# Designing a minibinder against V-type ATP synthase subunit F

The target was V-type ATP synthase subunit F from unclassified Candidatus Bathyarchaeota.

Target sequence: MLKAYVIGNKDLVLSFKLIGIPGLSVSNKEEALIALNRIIETKEAEMIFISEDLSTLIENELDAVRLKNTGFLIVEVPGRSEVKGELPSVQKLIQKILKVRV

Starting binder: MDELFEEFSKVLEEEEPPSEAALLLMDIGFFKIGDKKYAEKALEFLEKAYEKGSEEDKKFIAKIIKNIKRLIEFLEQ

Predicted starting complex, target first:
Amino acid sequence: MLKAYVIGNKDLVLSFKLIGIPGLSVSNKEEALIALNRIIETKEAEMIFISEDLSTLIENELDAVRLKNTGFLIVEVPGRSEVKGELPSVQKLIQKILKVRV
Amino acid sequence: MDELFEEFSKVLEEEEPPSEAALLLMDIGFFKIGDKKYAEKALEFLEKAYEKGSEEDKKFIAKIIKNIKRLIEFLEQ
């Protein structure tokens, strides 16, 4: 089974956790690089999701990973709205599931 | 589970604004990484959301479609 891991802010990590993908909440370039390097070194996952804002900060490092590591897929995902206070990924998903079944 | 997944995807595509639906459909498409079926179903509804979207919506949704297609290609290796 393909293993996946997400690197992003807290909201992104929570969204992926709901669908069974573990992750590490990071807040800056240094933390993102530490998380990325750990996953590659330990082969903890074959698919790495990373938010677009973080991927921009570590673009060169991601490109190096893509060139050296053919066994990893790096997917850059849109960040959630960072200032809305709305959390459609978790509560909304639950509400939609309940609405469909009720 | 597959029936619930399809029903939820359809409700999202029909009832939510295109960009919001696309974000949630992306989450569903990544469900059970390694099962291409979920990604393919999500792609089906993502394309419908793309067609409904404004130009701004289409730009956002196109990125999500690209991600789902890359997942499918990776799984087919």

All structures and binding outcomes here are computational estimates, and none was measured.

## The binder's helical faces

The first variant, L12V/D27N/F30K/R70K, had lower predicted affinity than the starting design. It shortened a helix 1 side chain, neutralized an acid and replaced a ring with a charge in helix 2, and exchanged basic residues in helix 4. Neither design docked reliably, so contacts could not explain the difference.

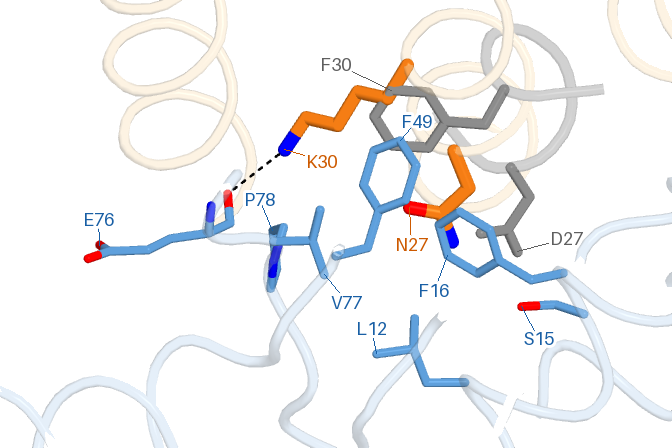
F30K and D27N near target Phe16, Phe49 and Val77, with old side chains gray, new ones orange and target residues blue. Dashes in these pictures mark polar contacts in a single prediction; a bond that most other predictions lack is treated as absent in the text.

V11L/R70Q raised predicted affinity and became the parent. A credible complex now emerged, in which the longer Leu11 grazed target Leu93 and the neutral Gln70 brushed target Leu73 and Val75. Extra reach and the removal of a charge may both have suited these nonpolar surfaces, though the contacts were light.

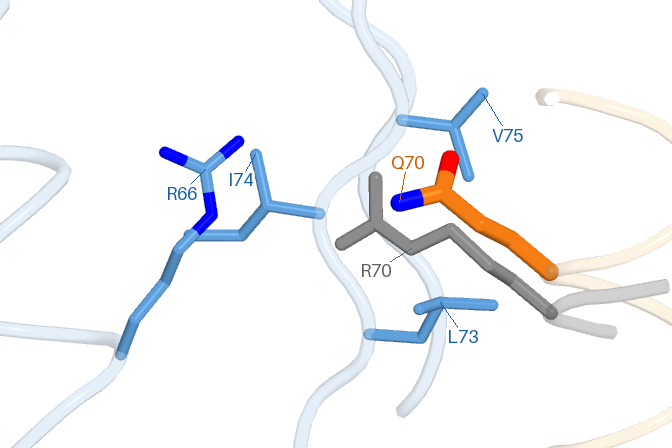
R70Q beside target Leu73 and Val75.

## Helix 2, the following loop and helix 4

Predicted affinity fell with E20R/M26I/F31L/I33S, and the binding mode became uncertain. In the parent, Met26 had rested on target Val77 and Pro78, Phe31 on Leu98, and Ile33 on Leu2, Ala4, Met47 and Phe49. Lost hydrophobic contact, as expected from a small, polar serine, may have outweighed any relief from removing Glu20 beside the like-charged target Glu86.

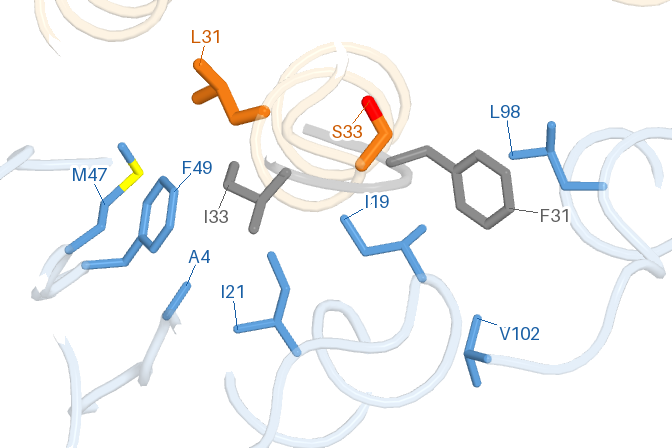
F31L and I33S overlaid on the parent's pose, near target Met47, Phe49 and Leu98.

E20F/D27Y also lowered predicted affinity. Both helix 2 acids became aromatic, giving up the salt bridge from Asp27 to target Arg80; that aspartate had also touched target Ile19 and Ile94. With no dependable complex, the effects of the rings could not be separated.

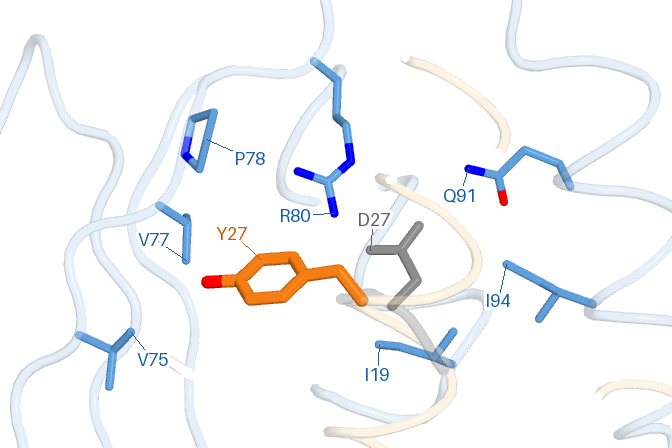
D27Y overlaid on the parent's pose, near target Ile19, Arg80 and Ile94.

For G34D/N67L/L71F/F74M, predicted affinity was much lower and docking was unresolved. Asn67 had hydrogen-bonded to the backbone of target Glu76, which a leucine side chain cannot do. Leu71 and Phe74 had both leaned on target Met47, so the mutations probably disturbed polar and nonpolar contacts of helix 4 together.

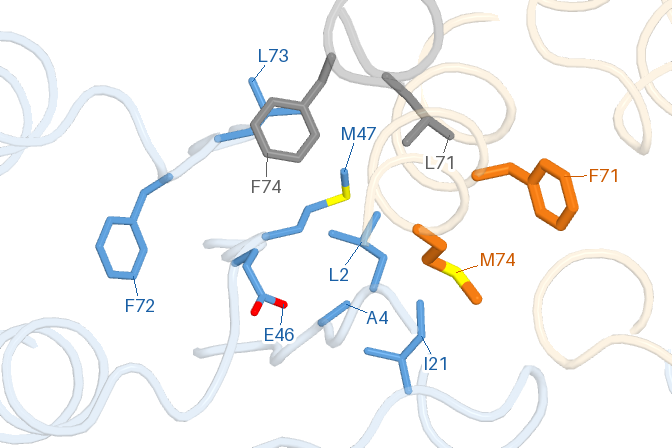
F74M and L71F overlaid on the parent's pose, near target Met47 and Leu73.

F31I/L75A brought a large drop in predicted affinity, with no clear placement. Phe31 had covered target Leu98, whereas Leu75 had only skimmed target Leu2. Losing the loop's ring was a plausible cause, although the mutations were not tested apart.

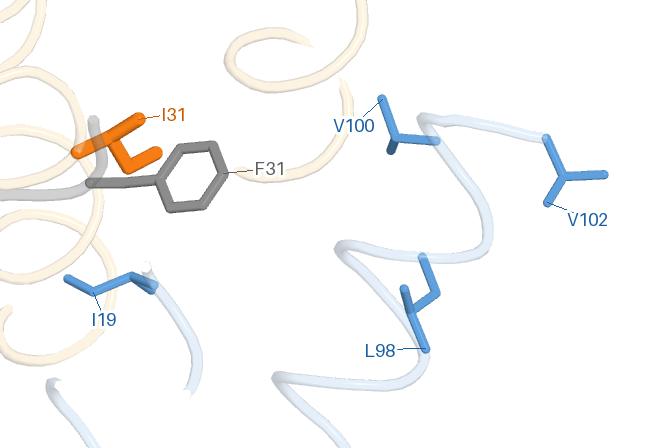
F31I near target Ile19, Leu98 and Val100.

With E20W/F60W, predicted affinity was lower. Glu20 had lain against target Glu86, and Phe60 in helix 4 against target Pro78. Either tryptophan may have been too bulky, but the model was too uncertain to tell.

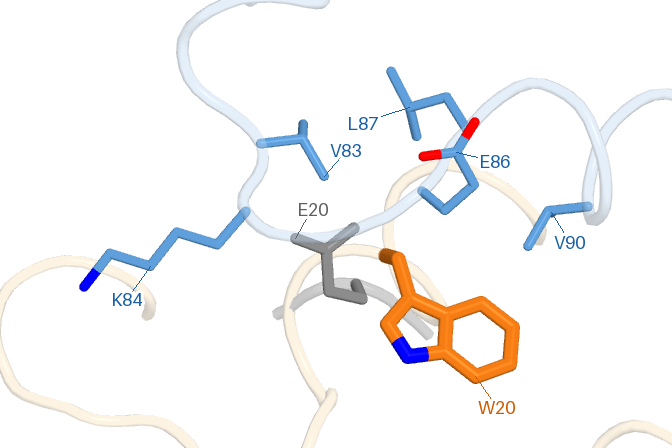
E20W near target Val83, Glu86 and Leu87.

L24Y/G34A reduced predicted affinity and left the complex ill-defined. Leu24 had nestled against target Leu93 and Ile94, where a larger ring bearing a hydroxyl might fit poorly. Gly34 had scarcely reached target Leu2, though alanine could have restricted the loop's backbone.

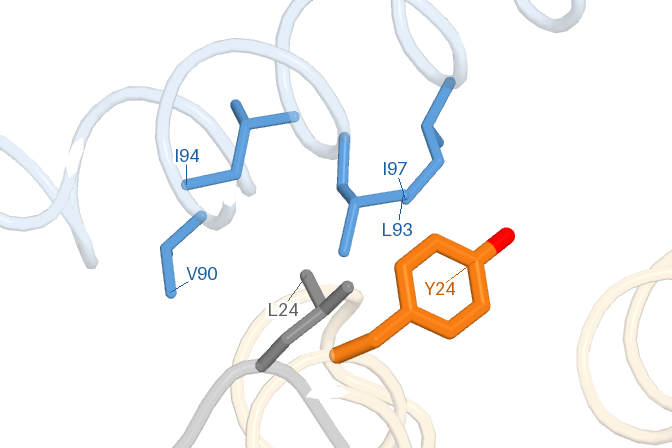
L24Y near target Leu93, Ile94 and Ile97.

## Helix 1 and the edges of the interface

Predicted affinity dropped sharply for L4Y/Q70W, which lacked a reliable binding mode. Leu4 had made aliphatic contact with target Ile97 and Leu98, and Gln70 had lightly met target Leu73 and Val75. Large rings may have crowded either site.

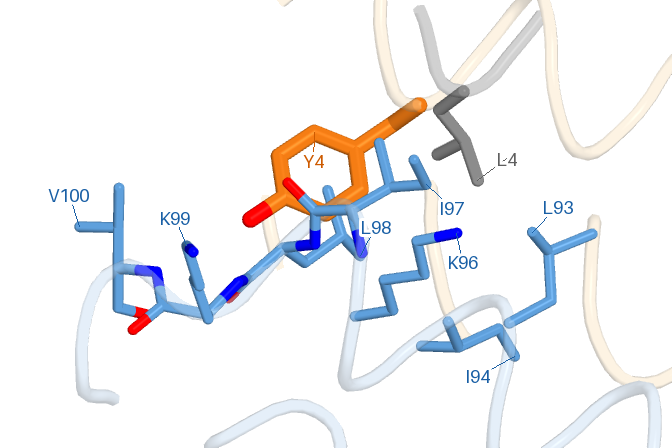
L4Y overlaid on the parent's pose, near target Ile97 and Leu98.

E7Q/E20N/G34K/L75I gave much lower predicted affinity. Glu7 had touched target Leu93, while Gly34 and Leu75 bordered target Leu2. Asn20 removed the charge beside target Glu86, but that did not rescue this combination, and no trustworthy complex remained to explain why.

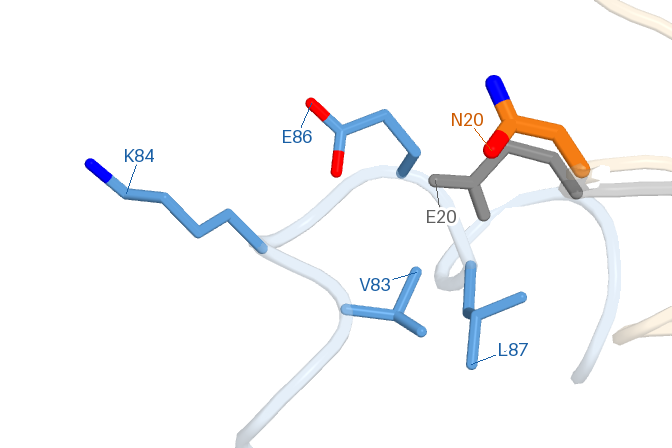
E20N overlaid on the parent's pose, near target Val83 and Glu86.

The variant E20Y/M26G/D27Y/K32R fell far below the parent in predicted affinity and did not dock convincingly. Glycine removed the Met26 side chain from target Val77 and Pro78 and may have destabilized helix 2. The salt bridge from Asp27 was also forfeited, whereas Lys32 had no persistent contact to lose.

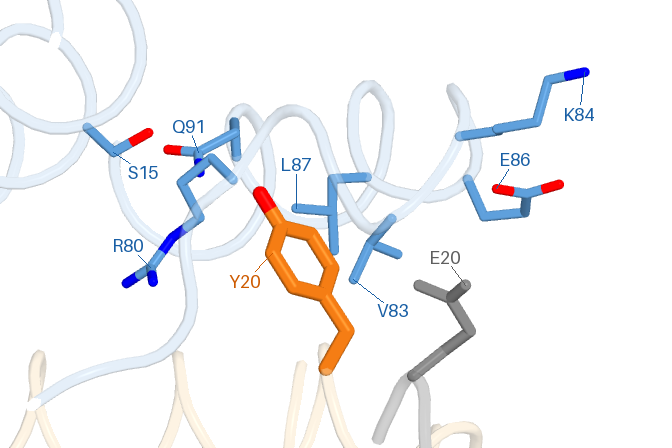
E20Y overlaid on the parent's pose, near target Val83, Glu86 and Leu87.

L11F/E20F/A49L/F74W had higher predicted affinity and became the new parent. Phe11 sat firmly on target Leu93, which leucine had only grazed. Phe20 exchanged the repulsive pairing with target Glu86 for contact with Val83, Lys84, Gly85 and Val90. Trp74 kept target Met47, Gly71 and Leu73, trading Leu2 for Phe72.

Position 49 in helix 3 still made no lasting contact, and binder Leu23 shifted from target Pro78 to Arg80. Broader aromatic coverage probably helped, but no single mutation could be credited, and E20F had earlier been part of a losing variant.

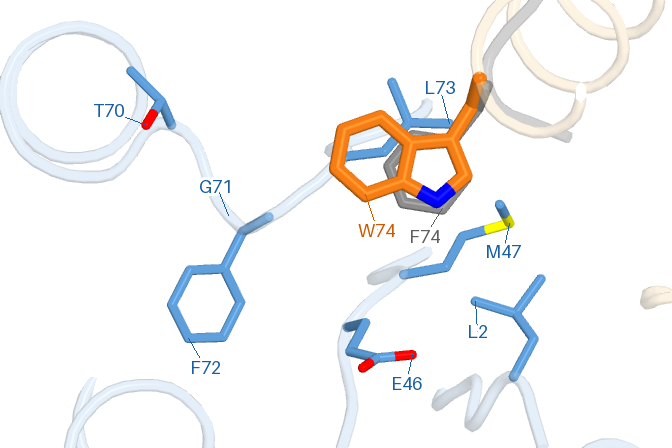
F74W against target Met47, Gly71, Phe72 and Leu73.

## Nonpolar contacts across the binder

F11L/L23G cut predicted affinity steeply, and the docking lost definition. It withdrew the ring from target Leu93 and stripped away the leucine that met target Arg80 and Val83. Because Leu11 had supported a complex before, the helix 2 glycine was the stronger suspect.

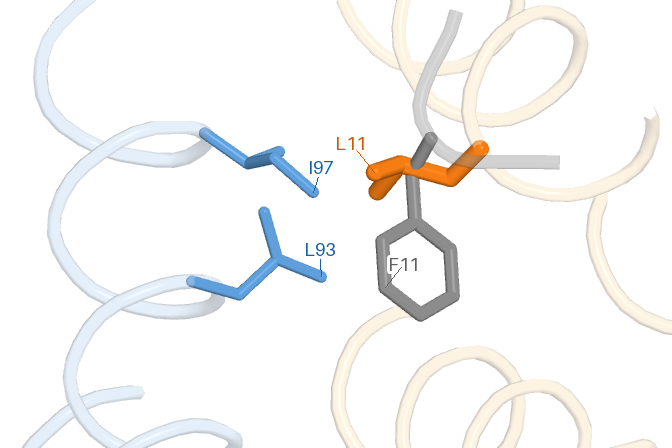
F11L overlaid on the parent's pose, near target Leu93 and Ile97.

Much lower predicted affinity followed K32I/W74M, again without a settled complex. Lys32 had been at the fringe of target Ile19, but Trp74 had spread over target Met47 and Gly71 to Leu73. Both variants carrying Met74 fared badly, suggesting that a flexible chain replaced a flat ring poorly here.

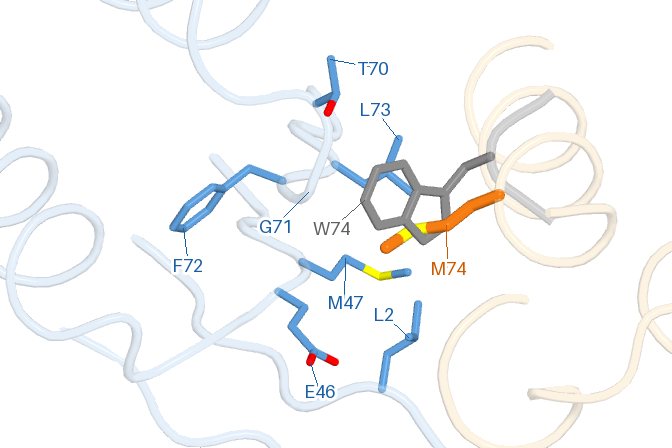
W74M near target Met47, Phe72 and Leu73.

F30N/F31Y was far lower in predicted affinity and could not be placed reliably. Phe30 had met the target's aromatic Phe16 and Phe49, and Phe31 its Ile19 and Leu98. An amide and a hydroxyl would be costly to bury against these residues without hydrogen-bond partners.

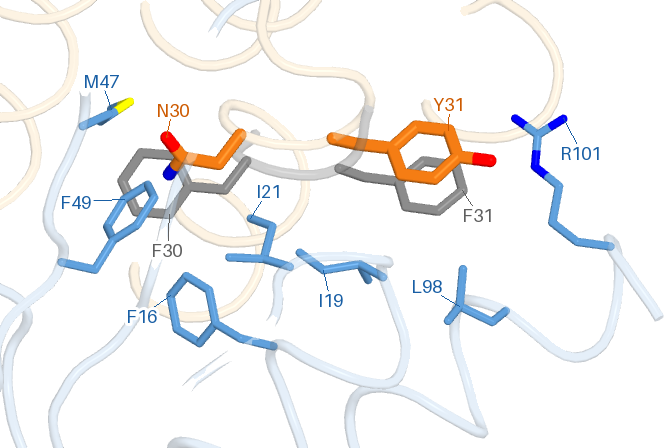
F30N and F31Y near target Phe16, Ile19, Phe49 and Leu98.

With L4R/I33F, predicted affinity declined greatly and the binding mode was unclear. A charge replaced the leucine on target Ile97, and a ring replaced the isoleucine on target Leu2, Met47 and Phe49. Together with the earlier Tyr4 and Ser33 variants, this hinted that both sites preferred medium-sized aliphatic residues.

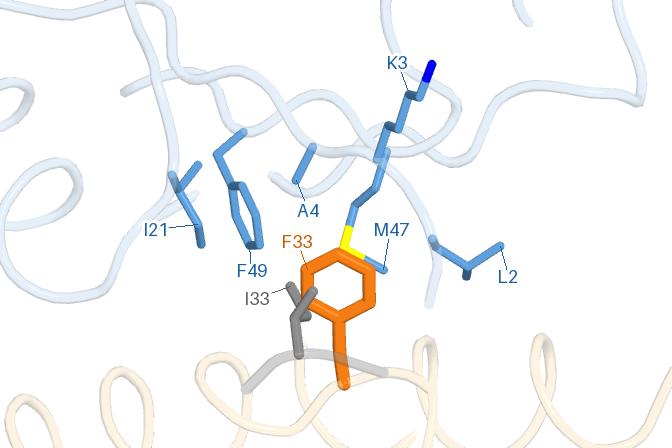
I33F near target Leu2, Met47 and Phe49.

## Polar and aromatic contacts of helices 2 and 4

D27Y/K63R produced much higher predicted affinity and was carried forward as the parent. Tyr27 gave up the salt bridge to target Arg80 but kept Ile94 and added Ser15, Phe16, Ile19 and Val90, a largely nonpolar surface suited to a ring. Arg63 retained lysine's salt bridge to target Glu52 and also reached Glu82. Elsewhere, binder Phe8, Pro17 and Ser19 picked up target Ile97, Leu87 and Val83 respectively, while binder Leu24 left Ile94.

D27Y had appeared in two losing variants, once alongside Phe20. Any benefit therefore seemed to depend on its surroundings, which now included Phe11, Leu49, Arg63 and Trp74.

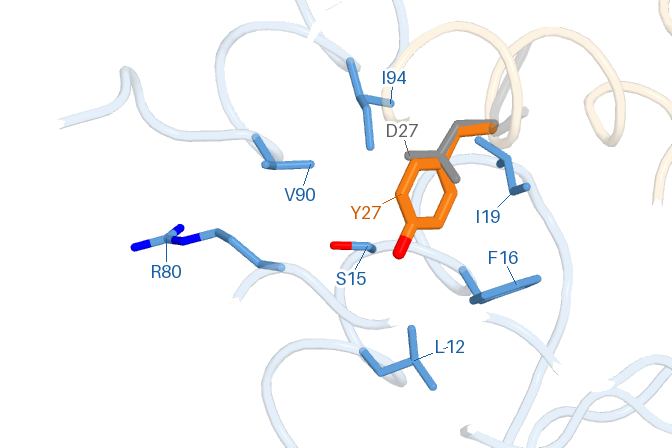
D27Y among target Ser15, Phe16, Ile19, Val90 and Ile94.

M26I/W74F lowered predicted affinity substantially, leaving no dependable complex. Met26 had lain on target Val77 and Pro78, and Trp74 now extended to target Glu46 as well. Phe74 had been compatible with docking earlier, so the shorter, beta-branched Ile26 may have been the greater problem.

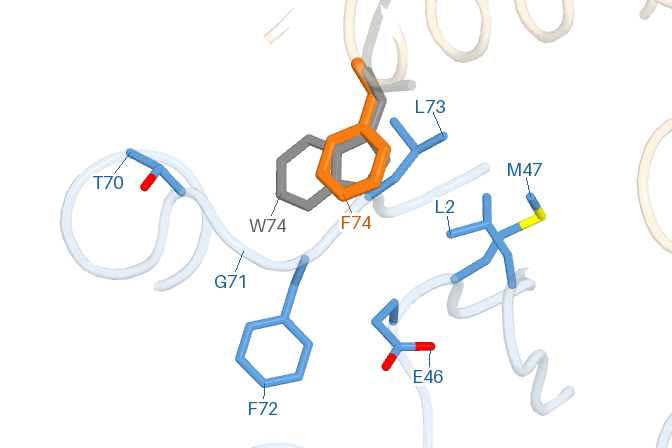
W74F near target Glu46, Met47 and Leu73.

Predicted affinity was lower for F31L/I33P/R63K/W74F, although the complex stayed well defined. Leu31 kept target Ile19 and Leu98 but lost Val100, Pro33 kept Met47 but lost Phe49, and Phe74 no longer reached Glu46. Binder Phe8 also left target Ile97. Lys63 bridged both target Glu52 and Glu82, so thinner packing was a likelier explanation than altered charge pairing.

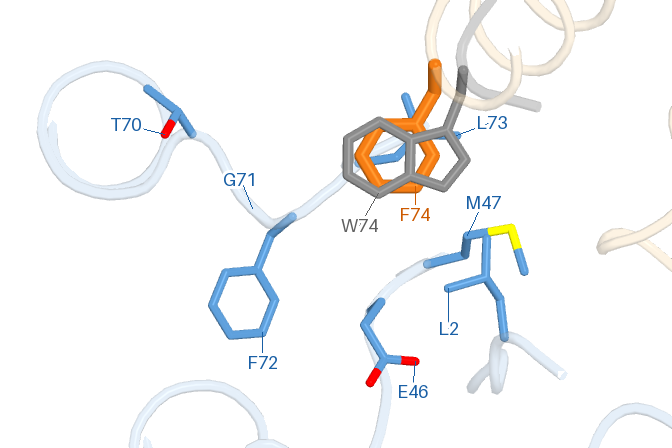
W74F against target Met47, Gly71, Phe72 and Leu73.

## The complete interface

The best design was the parent established by D27Y/K63R. Relative to the start it carried V11F/E20F/D27Y/A49L/K63R/R70Q/F74W, with much higher predicted affinity and a confidently modelled interface.

Final binder: MDELFEEFSKFLEEEEPPSFAALLLMYIGFFKIGDKKYAEKALEFLEKLYEKGSEEDKKFIARIIKNIKQLIEWLEQ

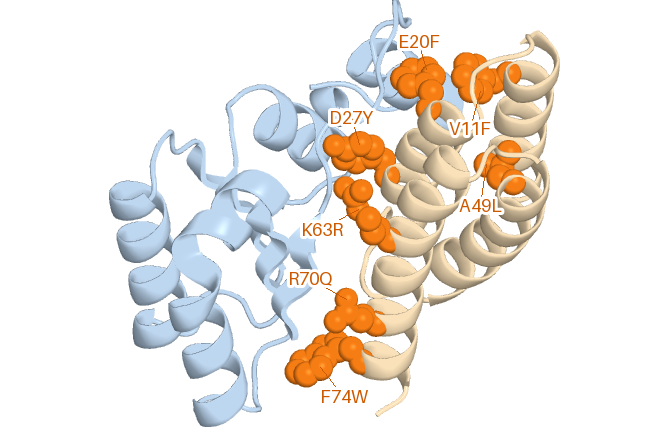
The final complex, with the target pale blue, the binder pale orange and side chains that differ from the start as orange spheres.

The predictions favored broad hydrophobic coverage, although mutations were always tested in groups. Binder Leu4, Phe11 and Leu24 covered the target helix bearing Leu93, Ile97 and Leu98, while Phe20 and Leu23 met target Val83. Rings at binder positions 27, 30 and 31 suited the surface around target Phe16 and Ile19. Met26 suited target Val77 and Pro78, and Ile33 suited Met47 and Phe49. On helix 4, the models favored a broad ring at 74, a positive charge at 63 for target Glu52 and Glu82, and Asn67 for the backbone of target Glu76.

The predictions argued against glycine in helix 2, polar replacements at 30, 31 and 33, smaller side chains at 31 and 74, and added bulk at 4, 24, 33 and 60. Aromatic residues were favored only at particular positions, and only in the right combination.